# Fitting a nanobody to a fungal NTF2 domain

A phenylalanine on a loop of the target lay at the heart of this binding site, surrounded by side chains from both the framework and the antigen-binding loops (CDRs) of a nanobody. The target was an NTF2 domain-containing protein from Mycosphaerellaceae. Every structure, and whether each change helped or hurt binding, was predicted by computation and never checked by experiment.

Target sequence: MAAEKIVELTDAELTKVATETAESFVDSFYTALHISRATVGTYYQAAVANEADAKRNLPFVCWNGEAYFSGTEFQKEFDKMPYFFLEVQSLNAHILNPCVSREGKKSHKEAERNVTISLQVSGYVRLFERKDGPMRGFADHIILTANKDTSKAGEGRQWVIQTQNFRFVV

Starting nanobody: QVKLEESGGGLVQAGGSLRLSCAASGRINSDYVMGWFRQTPGKERELVAAIELSDGSTHYADSVKGRFTISRDNAKSTVYLQMNSLKPEDTAVYYCAAASFYPLLTYWGPGTQVTVSS

Modelled complex:
Amino acid sequence: MAAEKIVELTDAELTKVATETAESFVDSFYTALHISRATVGTYYQAAVANEADAKRNLPFVCWNGEAYFSGTEFQKEFDKMPYFFLEVQSLNAHILNPCVSREGKKSHKEAERNVTISLQVSGYVRLFERKDGPMRGFADHIILTANKDTSKAGEGRQWVIQTQNFRFVV
Amino acid sequence: QVKLEESGGGLVQAGGSLRLSCAASGRINSDYVMGWFRQTPGKERELVAAIELSDGSTHYADSVKGRFTISRDNAKSTVYLQMNSLKPEDTAVYYCAAASFYPLLTYWGPGTQVTVSS
């Protein structure tokens, strides 16, 4: 059998993956924060205990300086947070790691999922009332990874949060 | 810690009035919004009215505008909901709530039943 070349995505293909994934994810995630609050923890990757370096547990979730290491842990704290409405004003996305694993031969579709994506999101949040409630700016930096846990959240969720740093902007 | 305690609920005939009170204890300051939510069985809580403690700005659900008035007493850390011209569809459990951006928490009262008979 002839040796086959590892598929590498072009810069244009990587940009398309990042843009389309980011737009879909942001629409879903920020909507869930105010209308499907019980599902928010499912947007995070399955917890991975660090076997080689204890400081690198994933997922890593930071909300206003408080850290969490699973979607379940974050969900407990999120349930205490106010009813609020987020309006996304800005989204920038780029491929962070264009090749997460070099093992094995990958189809073009598998190569599109073999990346991590950096999202920079900003906008406004209002307490209690969509139009007139107290308001703060927010900034959210998210790293997305492909969902590798097929037993989690069914077959529909393709991308999950690996890291997040959410904060209010003063 | 903030604790909220509602009072003033009960049974009233349509067209009647009730006044709900919500006393807050603990660390409440001018950065809070306080308000009233209501819930009927099988439905999610919905905002009824809110007041910003910083400047007294008020906000109302469309279904209660002109009939309900939210207010506060600066000295007592208490928020009131005056409910006039009550209708059977106003029947619900009414919850007092207080929230701020720091800490990012909602405090809820235990709820008080309001029942409007036709």

Numbering runs sequentially along each chain and follows no antibody scheme. In the starting model, the binder's Val33, Phe37, Leu47, Ala97 and Ala99 gathered around that phenylalanine, the target's Phe128. CDR3 also covered a largely hydrophobic patch around the target's Leu127 and Phe168 and ran alongside its Lys80 to Pro82. All substitutions were made in the binder, each trial starting from the best design so far.

## Trial 1

Leucine 104 to tyrosine was paired with leucine 105 to threonine, both in CDR3. Leu104 had rested against the target's Met81, Pro82 and Phe168, and Leu105 against its Lys80. The pair was predicted to be harmful. No reliable binding pose emerged, and neither substitution could be blamed individually.

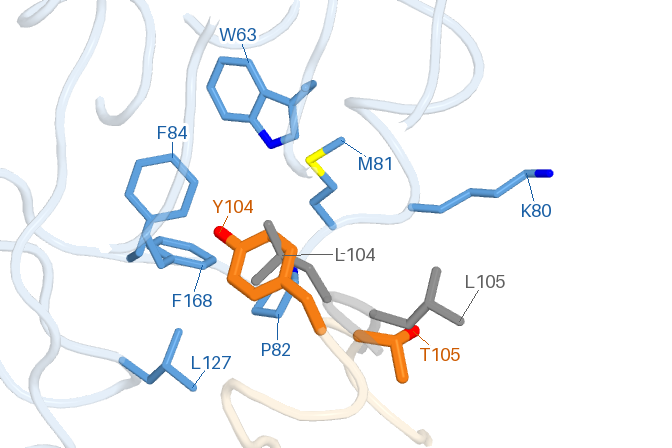
Leucine 104 to tyrosine and leucine 105 to threonine (old side chains gray, new ones orange), with the target's Lys80, Met81, Pro82 and Phe168 in blue. Only one of the repeated predictions is pictured each time, with dashes for its possible hydrogen bonds; only those that persist from model to model count as bonds in the text.

## Trial 2

Leucine 104 to isoleucine reshaped the side chain facing the target's Met81, Pro82 and Phe168. Conservative as it was, it came out harmful in the prediction, and the complex was uncertain. Isoleucine branches at the beta carbon, next to the backbone, which may have suited this part of the loop poorly.

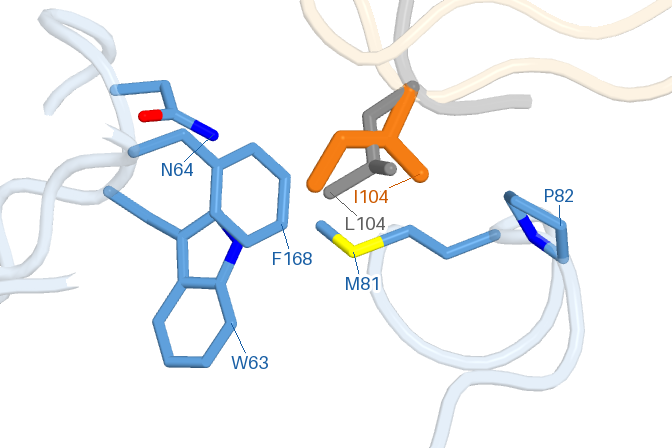
Leucine 104 to isoleucine beside the target's Met81, Pro82 and Phe168.

## Trial 3

Phenylalanine 101 to aspartate replaced a CDR3 ring that had touched the target's Val125, Leu127, Pro134, Met135, Arg136 and Phe168. The predicted effect was harmful, with no trustworthy pose. A short, charged side chain probably could not fill this mostly oily surface, even with an arginine nearby.

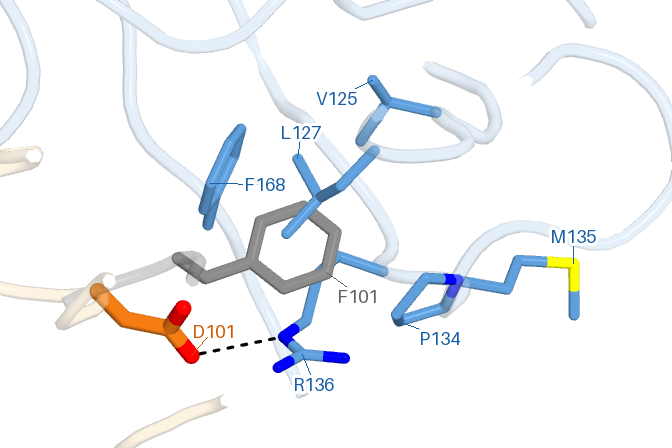
Phenylalanine 101 to aspartate among the target's Val125, Leu127, Arg136 and Phe168.

## Trial 4

Glycine 35 to leucine, in CDR1, came with leucine 105 to proline. Gly35 had only grazed the target's Phe128, while Leu105 had leaned on its Lys80. Together they were predicted to be very harmful. The new contacts were uncertain, but leucine may have crowded Phe128, or proline may have distorted the CDR3 backbone.

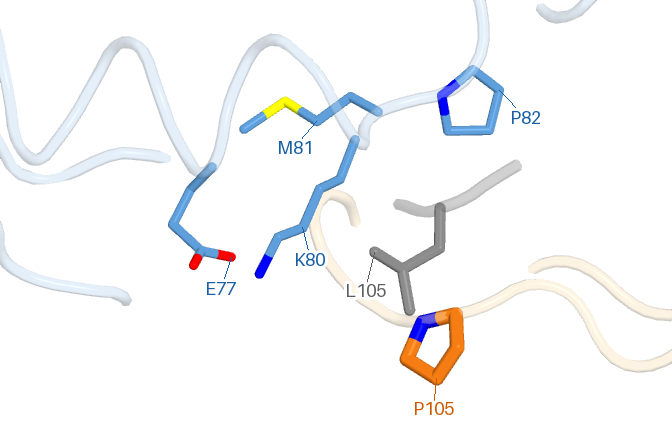
Leucine 105 to proline near the target's Glu77 and Lys80.

## Trial 5

Serine 100 to threonine accompanied leucine 105 to phenylalanine. In CDR3, Ser100 had brushed the target's Pro82 and Leu127, and Leu105 had met its Lys80. This combination was computed to be harmful. Both side chains grew, but without a dependable pose the cause remained unclear.

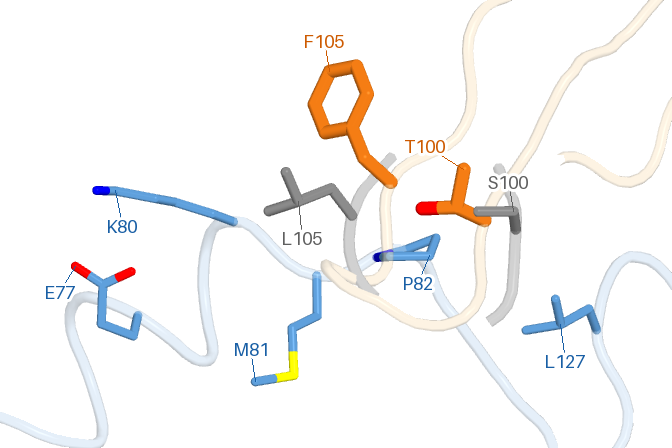
Serine 100 to threonine and leucine 105 to phenylalanine, with the target's Lys80, Pro82 and Leu127.

## Trial 6

Leucine 104 to serine was combined with threonine 106 to isoleucine. Leu104 had contacted the target's Met81, Pro82 and Phe168, and Thr106, also in CDR3, had formed a backbone-to-backbone hydrogen bond with its Lys80. The pair was predicted to be harmless but no better, so it was not kept.

Ser104 touched the target's Met81 and Phe84, while Ile106 lay against its Pro82 without the hydrogen bond. New packing may have offset what was lost.

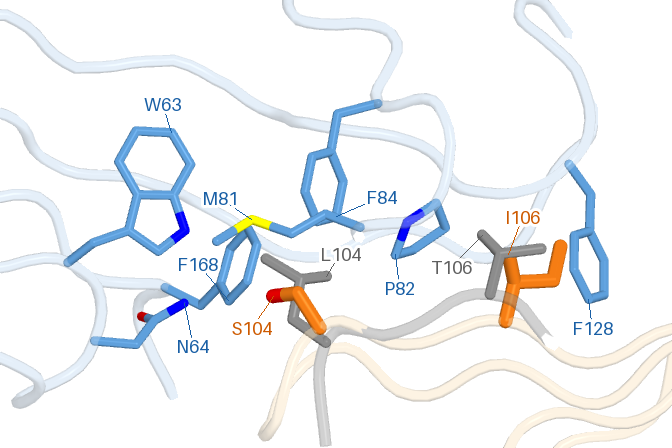
Leucine 104 to serine and threonine 106 to isoleucine beside the target's Met81, Pro82 and Phe84.

## Trial 7

Leucine 105 to aspartate put a negative charge where leucine had lain against the target's Lys80. The substitution was predicted to be harmful, and the binder could not be placed with confidence. Lysine's hydrocarbon stem may have favored leucine's particular shape, and the target's nearby Glu77 may have repelled the acid.

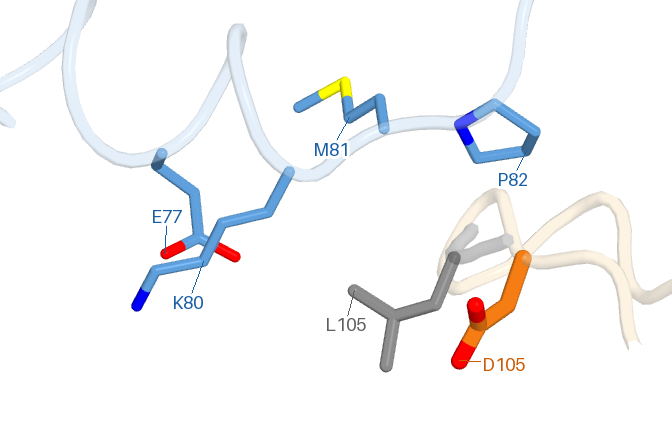
Leucine 105 to aspartate near the target's Glu77 and Lys80.

## Trial 8

Threonine 106 to arginine lengthened the residue whose backbone had bonded to the target's Lys80. It was harmless, leaving predicted binding about the same, and the starting nanobody remained the best design so far.

Arg106 met the target's Pro82 but lost the backbone bond. The binder's Glu52 left the target's Pro134 for a salt bridge with its Arg136, while the binder's Asp62 approached the like-charged Asp132 of the target. These and other shifts in packing plausibly cancelled out.

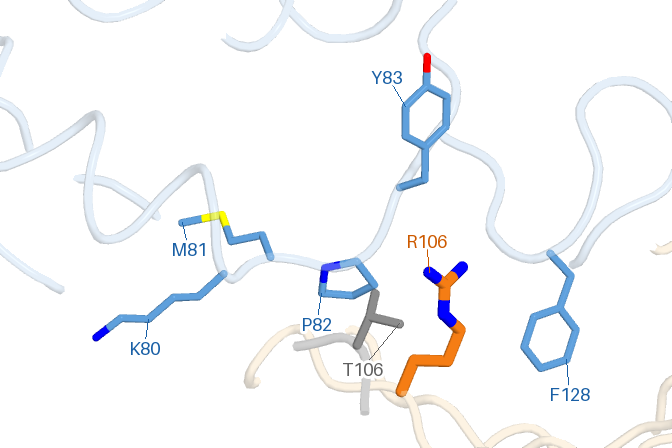
Threonine 106 to arginine, with the target's Lys80, Pro82, Tyr83 and Phe128.

## Trial 9

Alanine 98 to valine joined phenylalanine 101 to tyrosine, both in CDR3. Ala98 had made no lasting contact, whereas Phe101 had occupied the patch around the target's Leu127 and Phe168. The prediction marked the pair as harmful and gave no clear pose. Burying a hydroxyl may have been costly, or valine may have disturbed the loop.

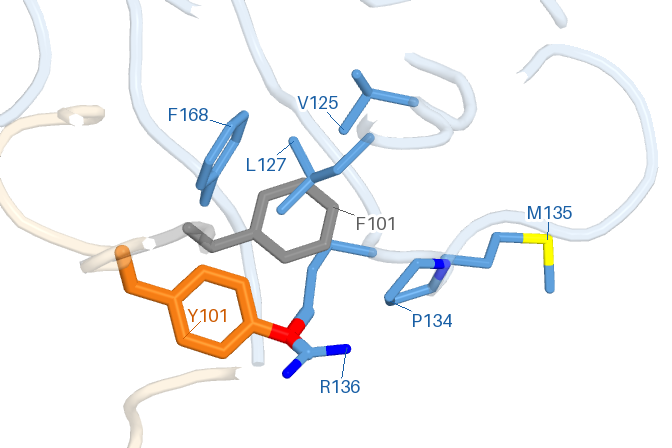
Phenylalanine 101 to tyrosine among the target's Val125, Leu127, Met135 and Phe168.

## Trial 10

Alanine 97 to tryptophan was made alongside leucine 104 to valine. Ala97, at the start of CDR3, had touched the target's Phe128, and Leu104 its Met81, Pro82 and Phe168. The computed result was severely harmful. No credible pose showed why, though tryptophan may have been too bulky beside Phe128, and valine again brought beta branching to position 104.

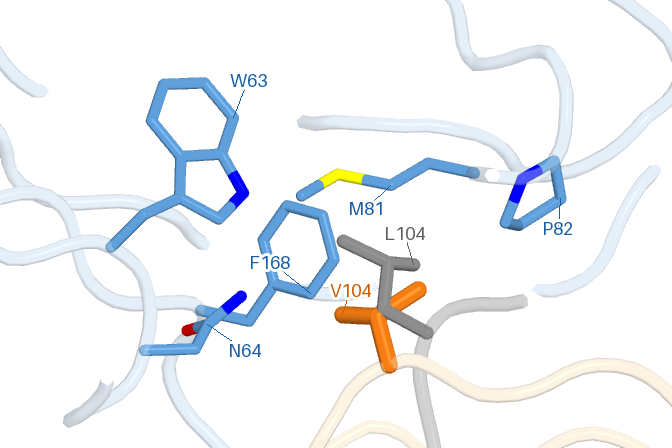
Leucine 104 to valine beside the target's Met81, Pro82 and Phe168.

## Trial 11

Threonine 106 to glutamine changed the residue held to the target's Lys80 through its backbone. This was predicted to be helpful, and the variant became the best design so far.

Gln106 kept that bond, added a hydrogen bond to the backbone of the target's Tyr83, and settled against its Pro82 and Phe128. The binder's framework Phe37 also reached Tyr83. Glutamine's length and neutral amide probably let it add contacts while preserving the backbone pairing that the isoleucine and arginine variants had lost.

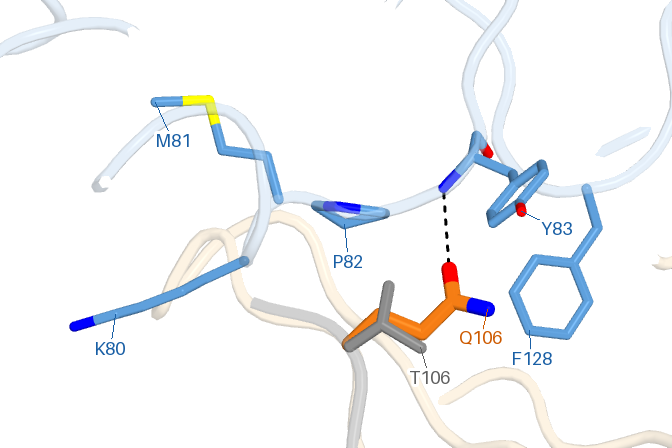
Threonine 106 to glutamine, with the target's Lys80, Pro82, Tyr83 and Phe128.

## Trial 12

Leucine 104 to threonine was paired with glutamine 106 to alanine. Leu104 had touched the target's Met81, Pro82 and Phe168, and Gln106 its Lys80, Pro82, Tyr83 and Phe128. The two together were predicted to be harmful.

Thr104 kept leucine's partners. Ala106 retained the Lys80 bond and Pro82 contact but no longer reached Tyr83 or Phe128, and the binder's Val33 parted from the target's Leu127. Losing glutamine's reach was a likely cause, though beta-branched threonine may have contributed.

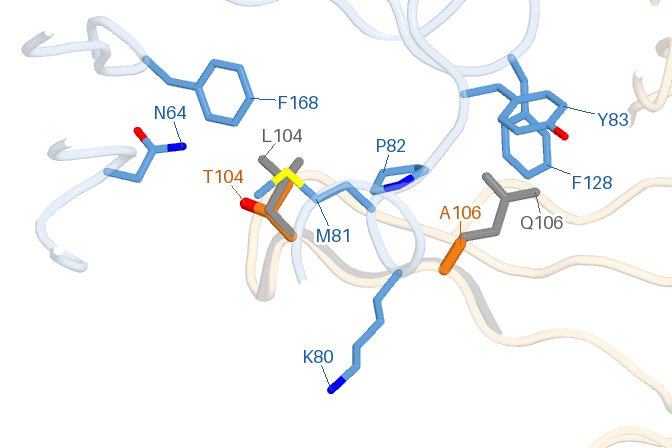
Leucine 104 to threonine and glutamine 106 to alanine near the target's Met81, Pro82, Tyr83 and Phe128.

## Trial 13

Alanine 50 to proline, in CDR2, came with phenylalanine 101 to leucine. Ala50 had sat against the target's Phe128, and Phe101 in the hydrophobic patch. The modelled effect was harmful.

Pro50 still touched Phe128. Leu101 gained a backbone hydrogen bond to the target's Arg136 but lost its Val125 and Phe168. Other contacts shifted too, with the binder's Glu52 forming a salt bridge to the target's Arg130. Leucine may have underfilled the patch, although proline's part could not be separated out.

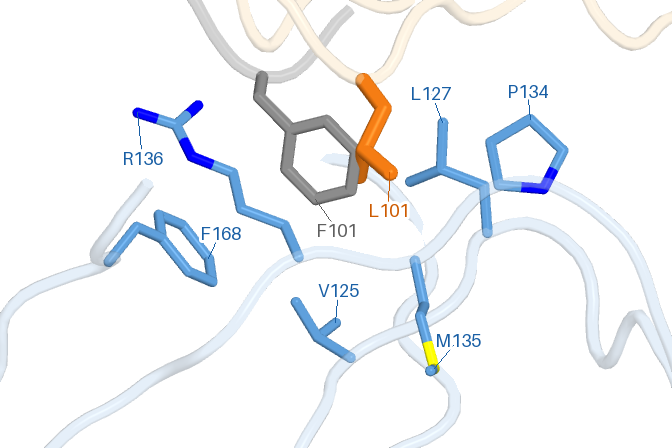
Phenylalanine 101 to leucine among the target's Val125, Leu127, Arg136 and Phe168.

## Trial 14

Valine 33 to asparagine, in CDR1, accompanied leucine 105 to phenylalanine. Val33 had nestled among the target's Leu127, Phe128 and Pro134, and Leu105 against its Lys80. The pair was predicted to be very harmful, leaving the pose in doubt. A polar amide probably suited Val33's nonpolar surroundings badly, though Phe105 may have shared the blame.

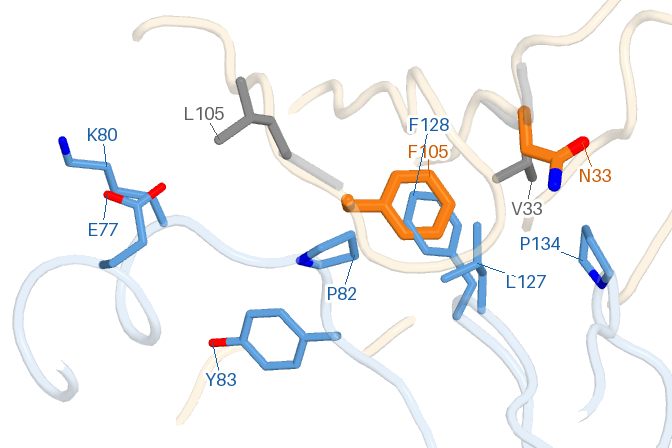
Valine 33 to asparagine and leucine 105 to phenylalanine, laid onto the earlier design's pose, with the target's Lys80, Leu127, Phe128 and Pro134.

## Trial 15

Glutamate 52 to aspartate, in CDR2, was combined with alanine 98 to proline. Glu52 had rested on the target's Pro134, and Ala98 had by now lightly touched its Phe128. Computation found the combination strongly harmful. With no reliable structure, one could only suspect that proline bent the base of CDR3 or that the shorter acid fitted poorly.

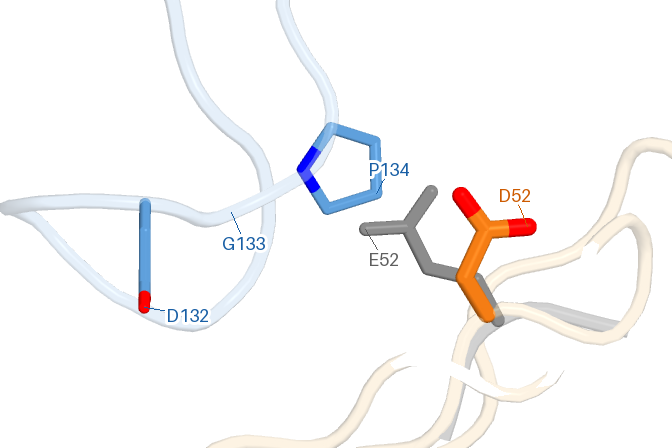
Glutamate 52 to aspartate, laid onto the earlier design's pose, near the target's Asp132, Gly133 and Pro134.

## Trial 16

Glutamate 52 to histidine came with leucine 104 to phenylalanine. Glu52 had touched the target's Pro134, and Leu104 its Met81, Pro82 and Phe168. The pair was predicted to be very helpful, and both were kept.

His52 lay against the target's Gly133 and Pro134, while Phe104 held leucine's contacts and added the target's Phe84. The binder's His59 lost contact with the target's Asp132. The phenyl ring may have filled its hydrophobic site more completely, and histidine may have eased repulsion near Asp132. Neither was tried alone, so the credit belonged to the pair.

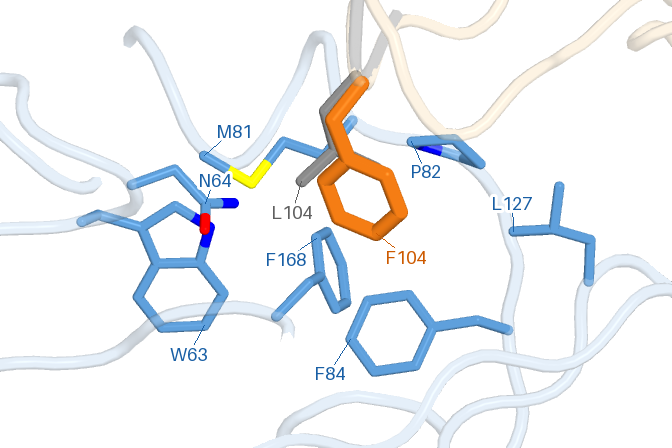
Leucine 104 to phenylalanine beside the target's Met81, Pro82, Phe84 and Phe168.

## The best design

The overall best carried glutamate 52 to histidine, leucine 104 to phenylalanine and threonine 106 to glutamine. It was predicted to bind far better than the start, with a confidently modelled interface in which the binder's Tyr102 also hydrogen-bonded to the target's Arg136.

Final sequence: QVKLEESGGGLVQAGGSLRLSCAASGRINSDYVMGWFRQTPGKERELVAAIHLSDGSTHYADSVKGRFTISRDNAKSTVYLQMNSLKPEDTAVYYCAAASFYPFLQYWGPGTQVTVSS

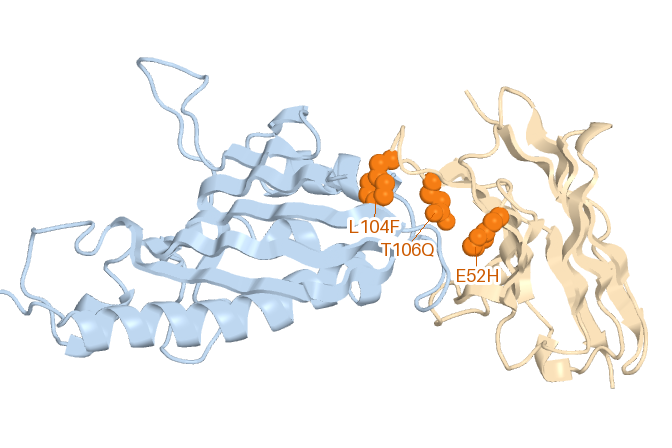
The whole final complex, with the target pale blue, the binder pale orange and the side chains that differ from the start as orange spheres.

## What this target wanted from a binder

The predictions favored a nonpolar cradle for the target's Phe128, built from the binder's Val33, Phe37 and Leu47 and the small Ala50, Ala97 and Ala99. In CDR3 they favored phenylalanine at 101 for the hydrophobic patch, leucine at 105 against the target's Lys80, and glutamine at 106 for hydrogen bonds to the target's backbone. Phenylalanine at 104 and histidine at 52 were favored as a pair.

Single substitutions argued against aspartate at 101 or 105 and isoleucine at 104. Less directly, since they came only in pairs, the predictions also disfavored bulk at 35 or 97, a polar residue at 33, and proline at 98 or 105.